Substitutions in a nanobody against a bacterial DUF503 protein

The target is a bacterial DUF503 domain-containing protein, or possibly one domain of it. Its site lies mostly on strands, where hydrophobic side chains sit alongside polar and charged ones, many acidic.

Target sequence: MNVGVLILILQIPGCSSLKEKRGRLKPLLSRLQKEFKLSAAEVDDHDIWGRTVVACALVSNNAQHTQSALQKVANWVEREWRDMQLEDAQIEII

Starting nanobody (VHH) sequence: QVQLVESGGGLVQVGGSLRLSCVVSGSVLNIIIMGWYRQAPGKRREMVADITRRGKALYAGSVKGRFTISRDNAKKTSYLQMNNVKPEDTGVYYCRLSSFNSYWGQGTQVTVSS

Computed backbone of the complex, before any changes:
């Protein structure tokens, strides 16, 4: 059994309040969960307006397929989620 | 087993400089963000600066232009260069590490004297 974790560090240009940040973040989390059928949540920077740290997780029995699936998620976020700018993506298999 | 060891705290004159260091030891998977927080007497702990693995730093408005954070990923170390210090900078400075959990050091006292 493996747990794959993807950590996304995303910049939120022009964000001027925590309320605005949460409004931008909620659609991203919902889309990650629904599009890729994984768990997703903000795990750091809760009080920081211009940046968010999001973790995505999935359980598998094939580490190589999990790595590839999480890399596809990271690539999708970078190319398609223009509301935010992807600074870094890190994948761990636990 | 993850330990964060701060060093470099102490007394410093108003307008002076001080450099804090934080070394991470033990097993930690991925260090995402390294940072410094501080707590003055009677106040909540507040973020001072942090820095991502790729070198992007954020600063509290009260220290921007005076403090510089950096990190050495190979040594698992962060540095806080404190220049032009003010009495308001007095407090306990805590090193913070974000991996999959938050880890905190025990704190180092910085006292700015006139």
């Amino acid at each position: 059994m493996n747990v794959g974790v993807l950590i996304l560090i995303l910049q939120i240009p022009g964000c001027s309040s925590l309320k605005e940040k949460r409004g931008r973040l909620k659609p991203l989390l919902s889309r990650l969960q629904k599009e890729f059928k994984l768990s997703a949540a903000e795990v750091d920077d809760h009080d920081i307006w211009g940046r968010t740290v999001v973790a995505c997780a999935l359980v598998s029995n094939n580490a190589q397929h999990t790595q590839s699936a999480l890399q596809k998620v990271a690539n999708w976020v970078e190319r398609e989620w223009r509301d935010m700018q992807l600074e870094d993506a890190q994948i761990e298999i636990i | 087993q993850v330990q964060l060891v701060e060093s470099g705290g102490g007394l410093v004159q108003v307008g002076g400089s001080l450099r804090l260091s934080c070394v991470v030891s033990g097993s930690v998977l991925n260090i995402i963000i390294m940072g410094w927080y501080r707590q003055a007497p009677g106040k909540r702990r507040e973020m001072v600066a942090d820095i991502t693995r790729r070198g992007k730093a954020l600063y509290a408005g009260s220290v921007k232009g005076r403090f510089t954070i950096s990190r050495d990923n190979a040594k698992k170390t962060s540095y806080l260069q404190m220049n032009n210090v003010k009495p308001e900078d007095t407090g306990v400075y805590y090193c913070r590490l974000s991996s999959f959990n938050s880890y905190w050091g025990q704190g180092t006292q910085v006292t700015v004297s006139s």

All structures and effects here come from computational prediction, not measurement. Numbering is sequential along each chain, not an antibody scheme, and every substitution is in the binder.

1. Problem: In CDR1, L29 grazes target E92, I32 rests on target I7 and I9, and M34 has no steady contact. Is L29S+I32Y+M34W a gain, a loss or neutral for binding? Solution: A predicted gain, and this mutant becomes the current lead. Y32 additionally reaches target V53, while binder T52 leaves target I9; S29 and W34 add no contacts. Fuller hydrophobic coverage may help, but the substitutions cannot be credited separately.

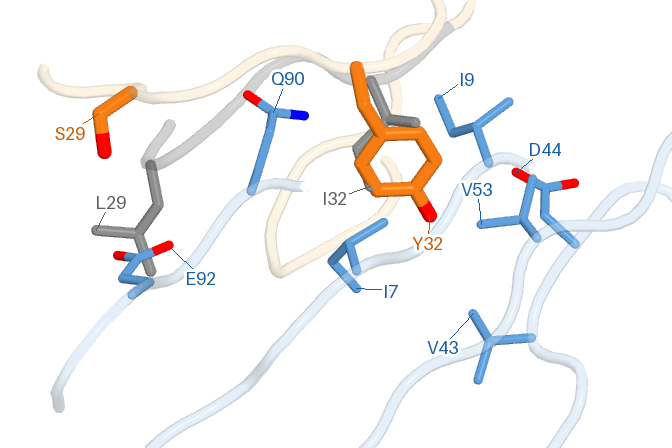
I32Y and L29S near target I7, I9, V53 and E92, with old side chains gray, new ones orange and target residues blue. These views use one predicted model apiece and draw its polar contacts as dashes; only those that persist from model to model count as bonds in the text.

2. Problem: Y32 covers target I7, I9 and V53. What does Y32L do to binding? Solution: It is predicted to impair binding. The mutant cannot be placed reliably, but leucine is plausibly too short to replace the ring.

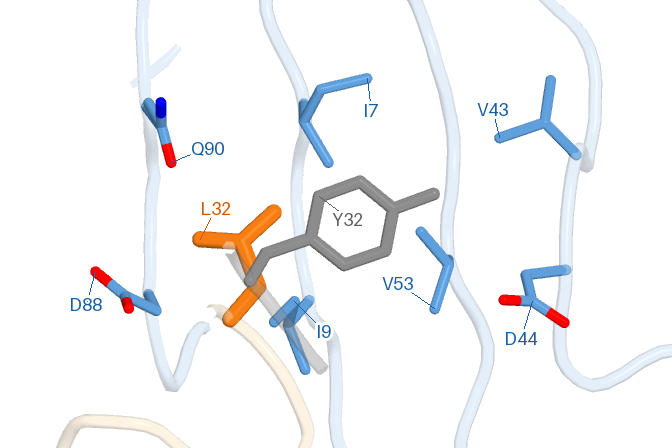
Y32L beside target I7, I9 and V53.

3. Problem: N30 in CDR1 lies against target Q90. Can we order N30E without worrying about binding? Solution: No, predicted binding drops. No dependable arrangement emerges; repulsion from nearby target E92 is one possible cause.

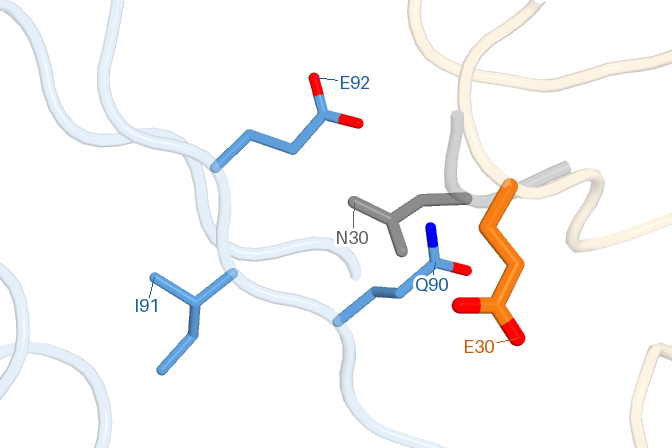
N30E beside target Q90, I91 and E92.

4. Problem: R96 in CDR3 forms a salt bridge with target D44. Would R96G be an upgrade? Solution: No, a predicted downgrade, with uncertain docking. Glycine cannot pair with the acid and may also loosen the loop.

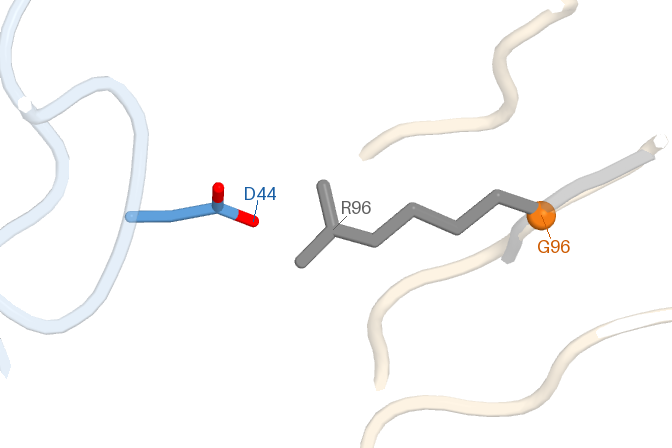
R96G near target D44, with the mutant laid onto the earlier design's pose.

5. Problem: In CDR2, R53 pairs with target D88 and touches Q90, while L58 meets target I48 and R51; R96 pairs with target D44. True or false: R53G+L58I+R96Y favors binding over the current lead. Solution: False; it is predicted to disfavor binding strongly. The complex is unresolved. Removing both arginines' charges is a likely cause, though each substitution's share is unknown.

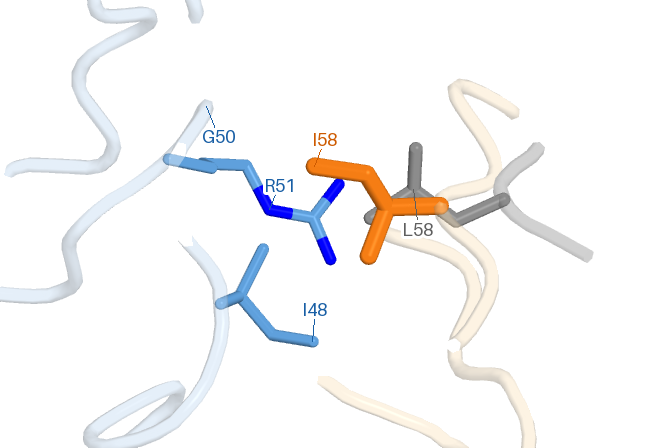
L58I beside target I48, G50 and R51.

6. Problem: N30 touches target Q90, R54 in CDR2 touches target D88, and S98 in CDR3 hydrogen-bonds to target D44. Is N30L+R54Y+S98H a gain, a loss or neutral? Solution: A computed loss. With no trustworthy geometry, we can only suspect a poorer match to these polar partners.

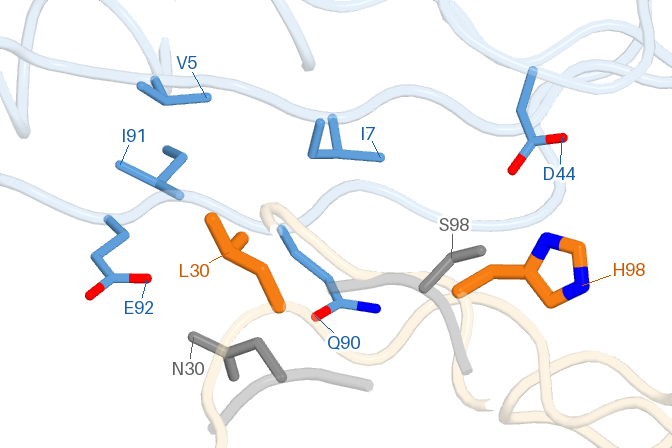
N30L and S98H near target D44, Q90 and E92.

7. Problem: Y32 sits on target I7, I9 and V53. How does Y32F affect binding? Solution: Modelled binding weakens. F32 keeps target I7 and I9 but trades V53 for Q90. Only the hydroxyl is removed, so it may help seat the ring.

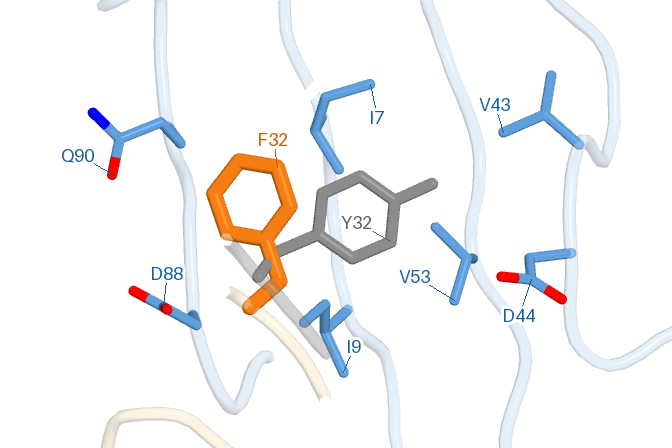
Y32F among target I7, I9, V53 and Q90.

8. Problem: L58 leans on target I48 and R51. Is L58F safe to order? Solution: No, binding is expected to fall. F58 keeps both partners and adds target G50. Binder N30 gains hydrogen bonds to target Q90 and E92, while binder K56 loses its packing against target Q11. These contacts do not readily explain the decline.

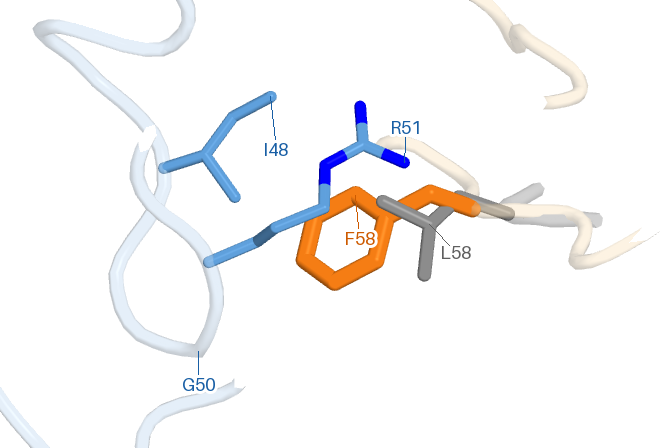
L58F beside target I48, G50 and R51.

9. Problem: Y32 covers target I7, I9 and V53; in CDR2, T52 hydrogen-bonds to target E87, and K56 touches target E87 and hydrogen-bonds to Q11. Would Y32L+T52S+K56N be an upgrade? Solution: No, a large predicted downgrade, without a reliable placement. Y32L already hurts alone, and shortening the CDR2 side chains may compound the damage.

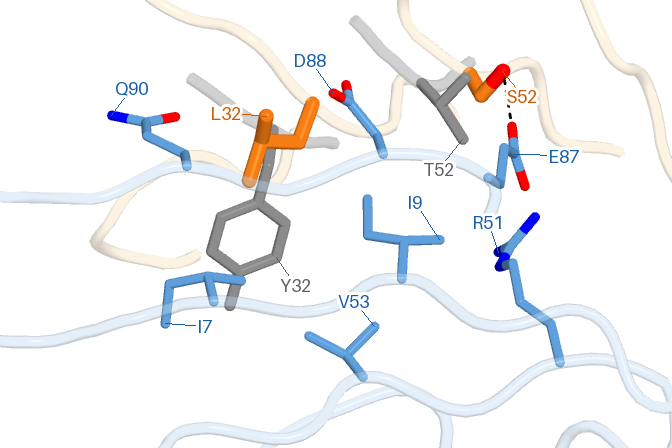
Y32L and T52S near target I7, I9, V53 and E87.

10. Problem: F100 in CDR3 contacts target V5 and I94. What should we expect from F100I? Solution: Improved predicted binding, making this the current lead. I100 retains both partners and adds target E92, to which binder S29 now hydrogen-bonds. The smaller, branched side chain may fit these strands more comfortably.

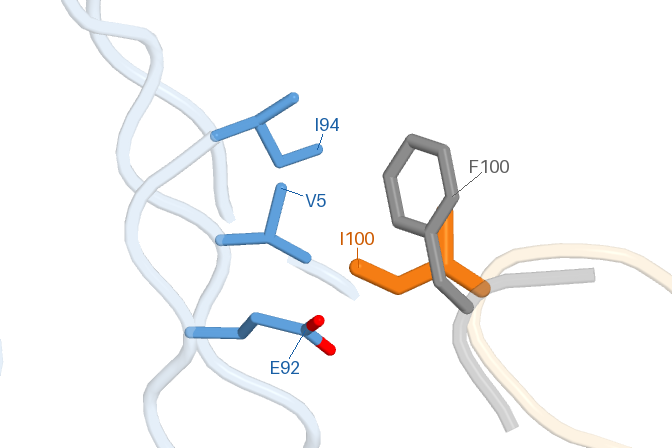
F100I beside target V5, E92 and I94.

11. Problem: K56 lies against target Q11 and E87. True or false: K56S favors binding. Solution: True in the prediction, and it joins the current lead. S56 only brushes target Q11, R51 and E87, so contacts do not explain the gain. Removing a positive charge near target R51 might help.

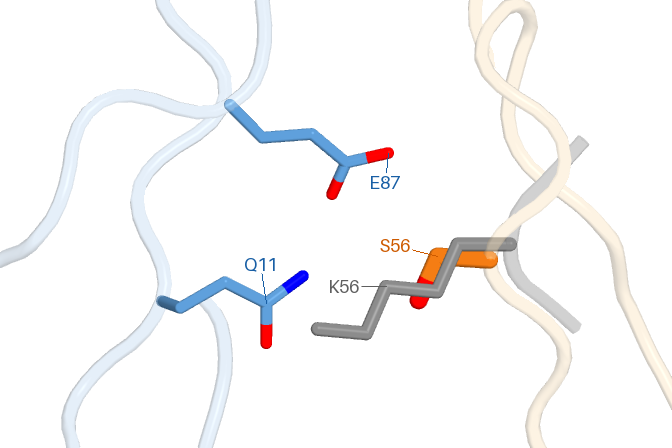
K56S beside target Q11 and E87.

12. Problem: Y32 now contacts target I7, I9, D44 and V53. Is Y32T a gain, a loss or neutral? Solution: A large predicted loss. T32 keeps target I9 and hydrogen-bonds to Q90 but abandons the rest. That bond apparently cannot replace the ring's broad coverage.

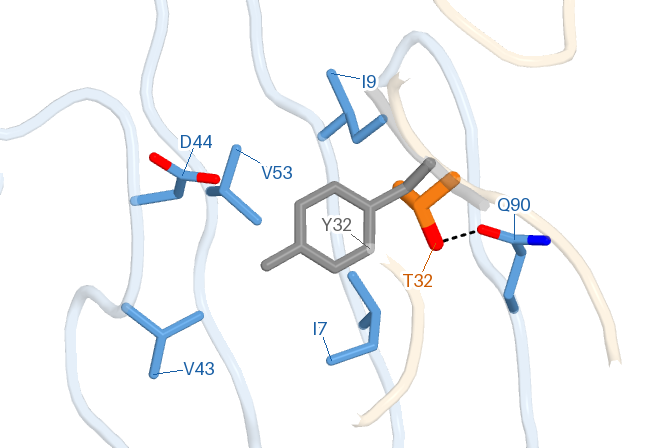
Y32T among target I7, I9, D44, V53 and Q90.

13. Problem: I33 in CDR1 only skims target D45, R51 and V53. What does I33K do to binding? Solution: It greatly enhances predicted binding and enters the current lead. K33 forms salt bridges with target D44 and D45, which presumably outweigh its closeness to the target's positive R51. New hydrogen bonds also link binder Y32 to target D44 and the binder's I31 backbone to target Q90.

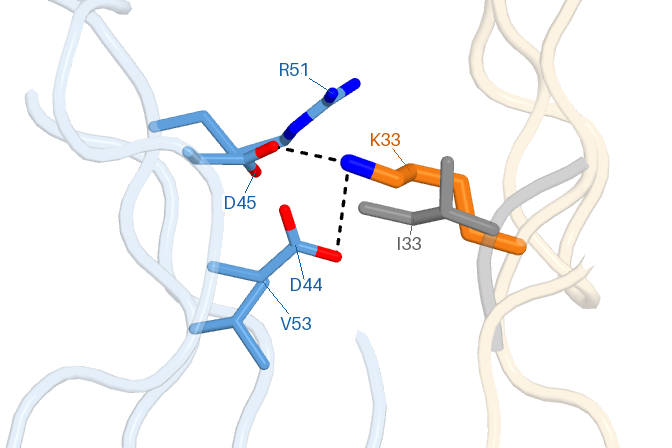
I33K beside target D44, D45, R51 and V53.

14. Problem: R53 pairs with target D88 and rests on Q90. Can we order R53M without concern? Solution: No, computed binding drops. M53 scarcely reaches target Q90, and the salt bridge disappears. A long side chain without the charge seems insufficient.

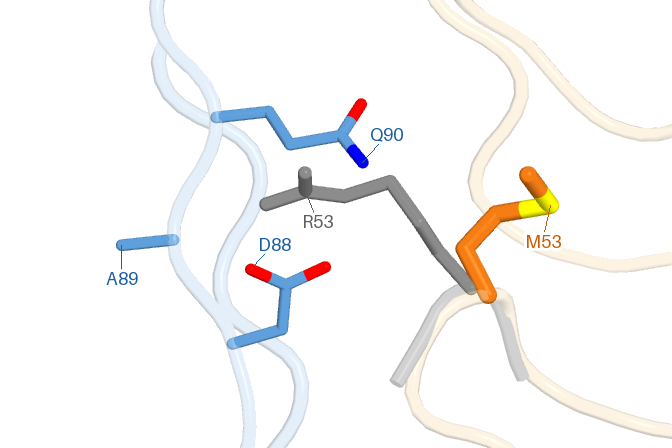
R53M beside target D88, A89 and Q90.

15. Problem: K33 bridges to target D44 and D45, near R51. Suppose we swap in K33G: is that an upgrade? Solution: No, a steep predicted downgrade. G33 makes no lasting contact, and binder Y32 loses its packing against target D44. Since both glycine and isoleucine fare much worse, lysine's charge pairing probably matters.

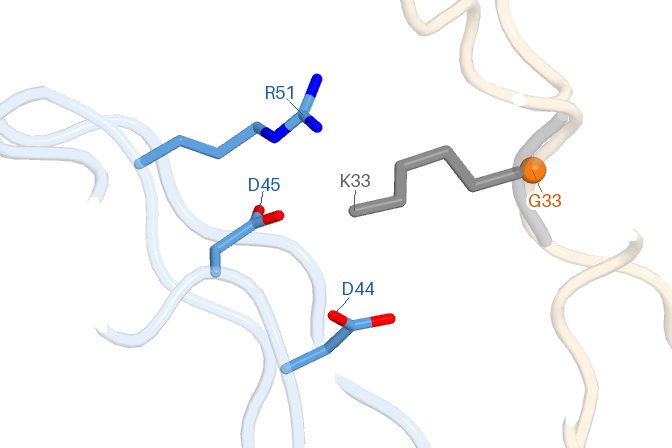
K33G beside target D44, D45 and R51.

16. Problem: Y32 covers target I7, I9 and V53 and hydrogen-bonds to D44. What is the expected outcome of Y32E? Solution: Greatly diminished predicted binding. E32 touches target I7 and hydrogen-bonds to Q90, but sits near the target's acidic D88. Lost hydrophobic coverage and charge repulsion likely combine.

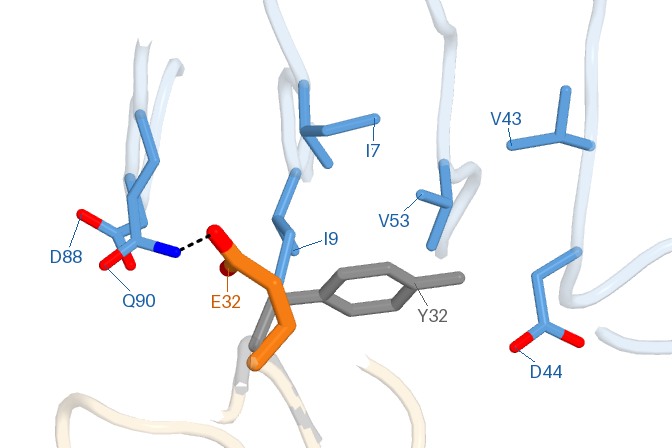
Y32E among target I7, I9, D44, D88 and Q90.

17. Problem: S29 hydrogen-bonds to target E92. True or false: S29L favors binding. Solution: False; predicted binding is about the same, and the current lead keeps serine. L29 rests against target E92, to which binder N30 gains hydrogen bonds, while the binder's I31 backbone bond and R96 salt bridge disappear. These changes may cancel.

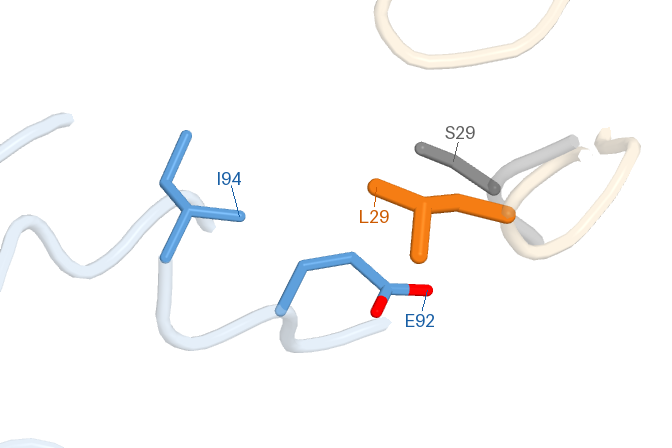
S29L beside target E92 and I94.

18. Problem: R54 touches target E87 and forms a salt bridge with D88. Is R54Y a gain, a loss or neutral? Solution: A large computed loss. Y54 still touches target D88 but cannot pair with its charge, and binder S98 loses its bond to target D44. New contacts from binder N30 apparently do not compensate.

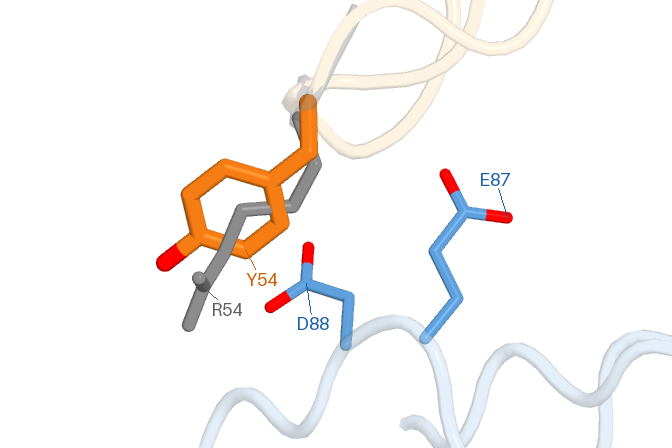
R54Y beside target E87 and D88.

The best design carries L29S+I32Y+I33K+M34W+K56S+F100I. It is predicted to bind far better than the start, with a confidently modelled interface.

Final sequence: QVQLVESGGGLVQVGGSLRLSCVVSGSVSNIYKWGWYRQAPGKRREMVADITRRGSALYAGSVKGRFTISRDNAKKTSYLQMNNVKPEDTGVYYCRLSSINSYWGQGTQVTVSS

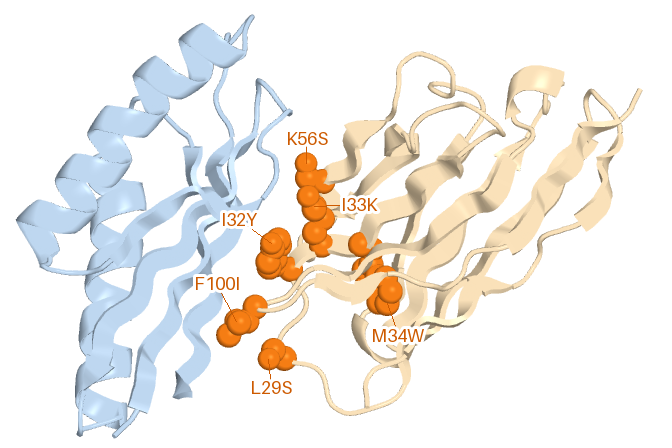
The whole final complex, with the target pale blue, the binder pale orange and side chains that differ from the start as orange spheres.

What does this target want? The predictions favor tyrosine at binder position 32, covering target I7, I9 and V53 while hydrogen-bonding to D44. They also favor positive side chains facing the acids: K33 against target D44 and D45, R96 against target D44, and R53 and R54 against target D88.

Elsewhere, modest size is preferred: isoleucine over phenylalanine at binder position 100, leucine over phenylalanine at 58, and serine over lysine at 56. Position 29 accepts serine or leucine. Binder T52 and S98 supply hydrogen bonds, though neither is tested alone. The predictions argue against replacing Y32, even with phenylalanine, placing glutamate at 30 or 32, or removing the positive charges that pair with the target's aspartates.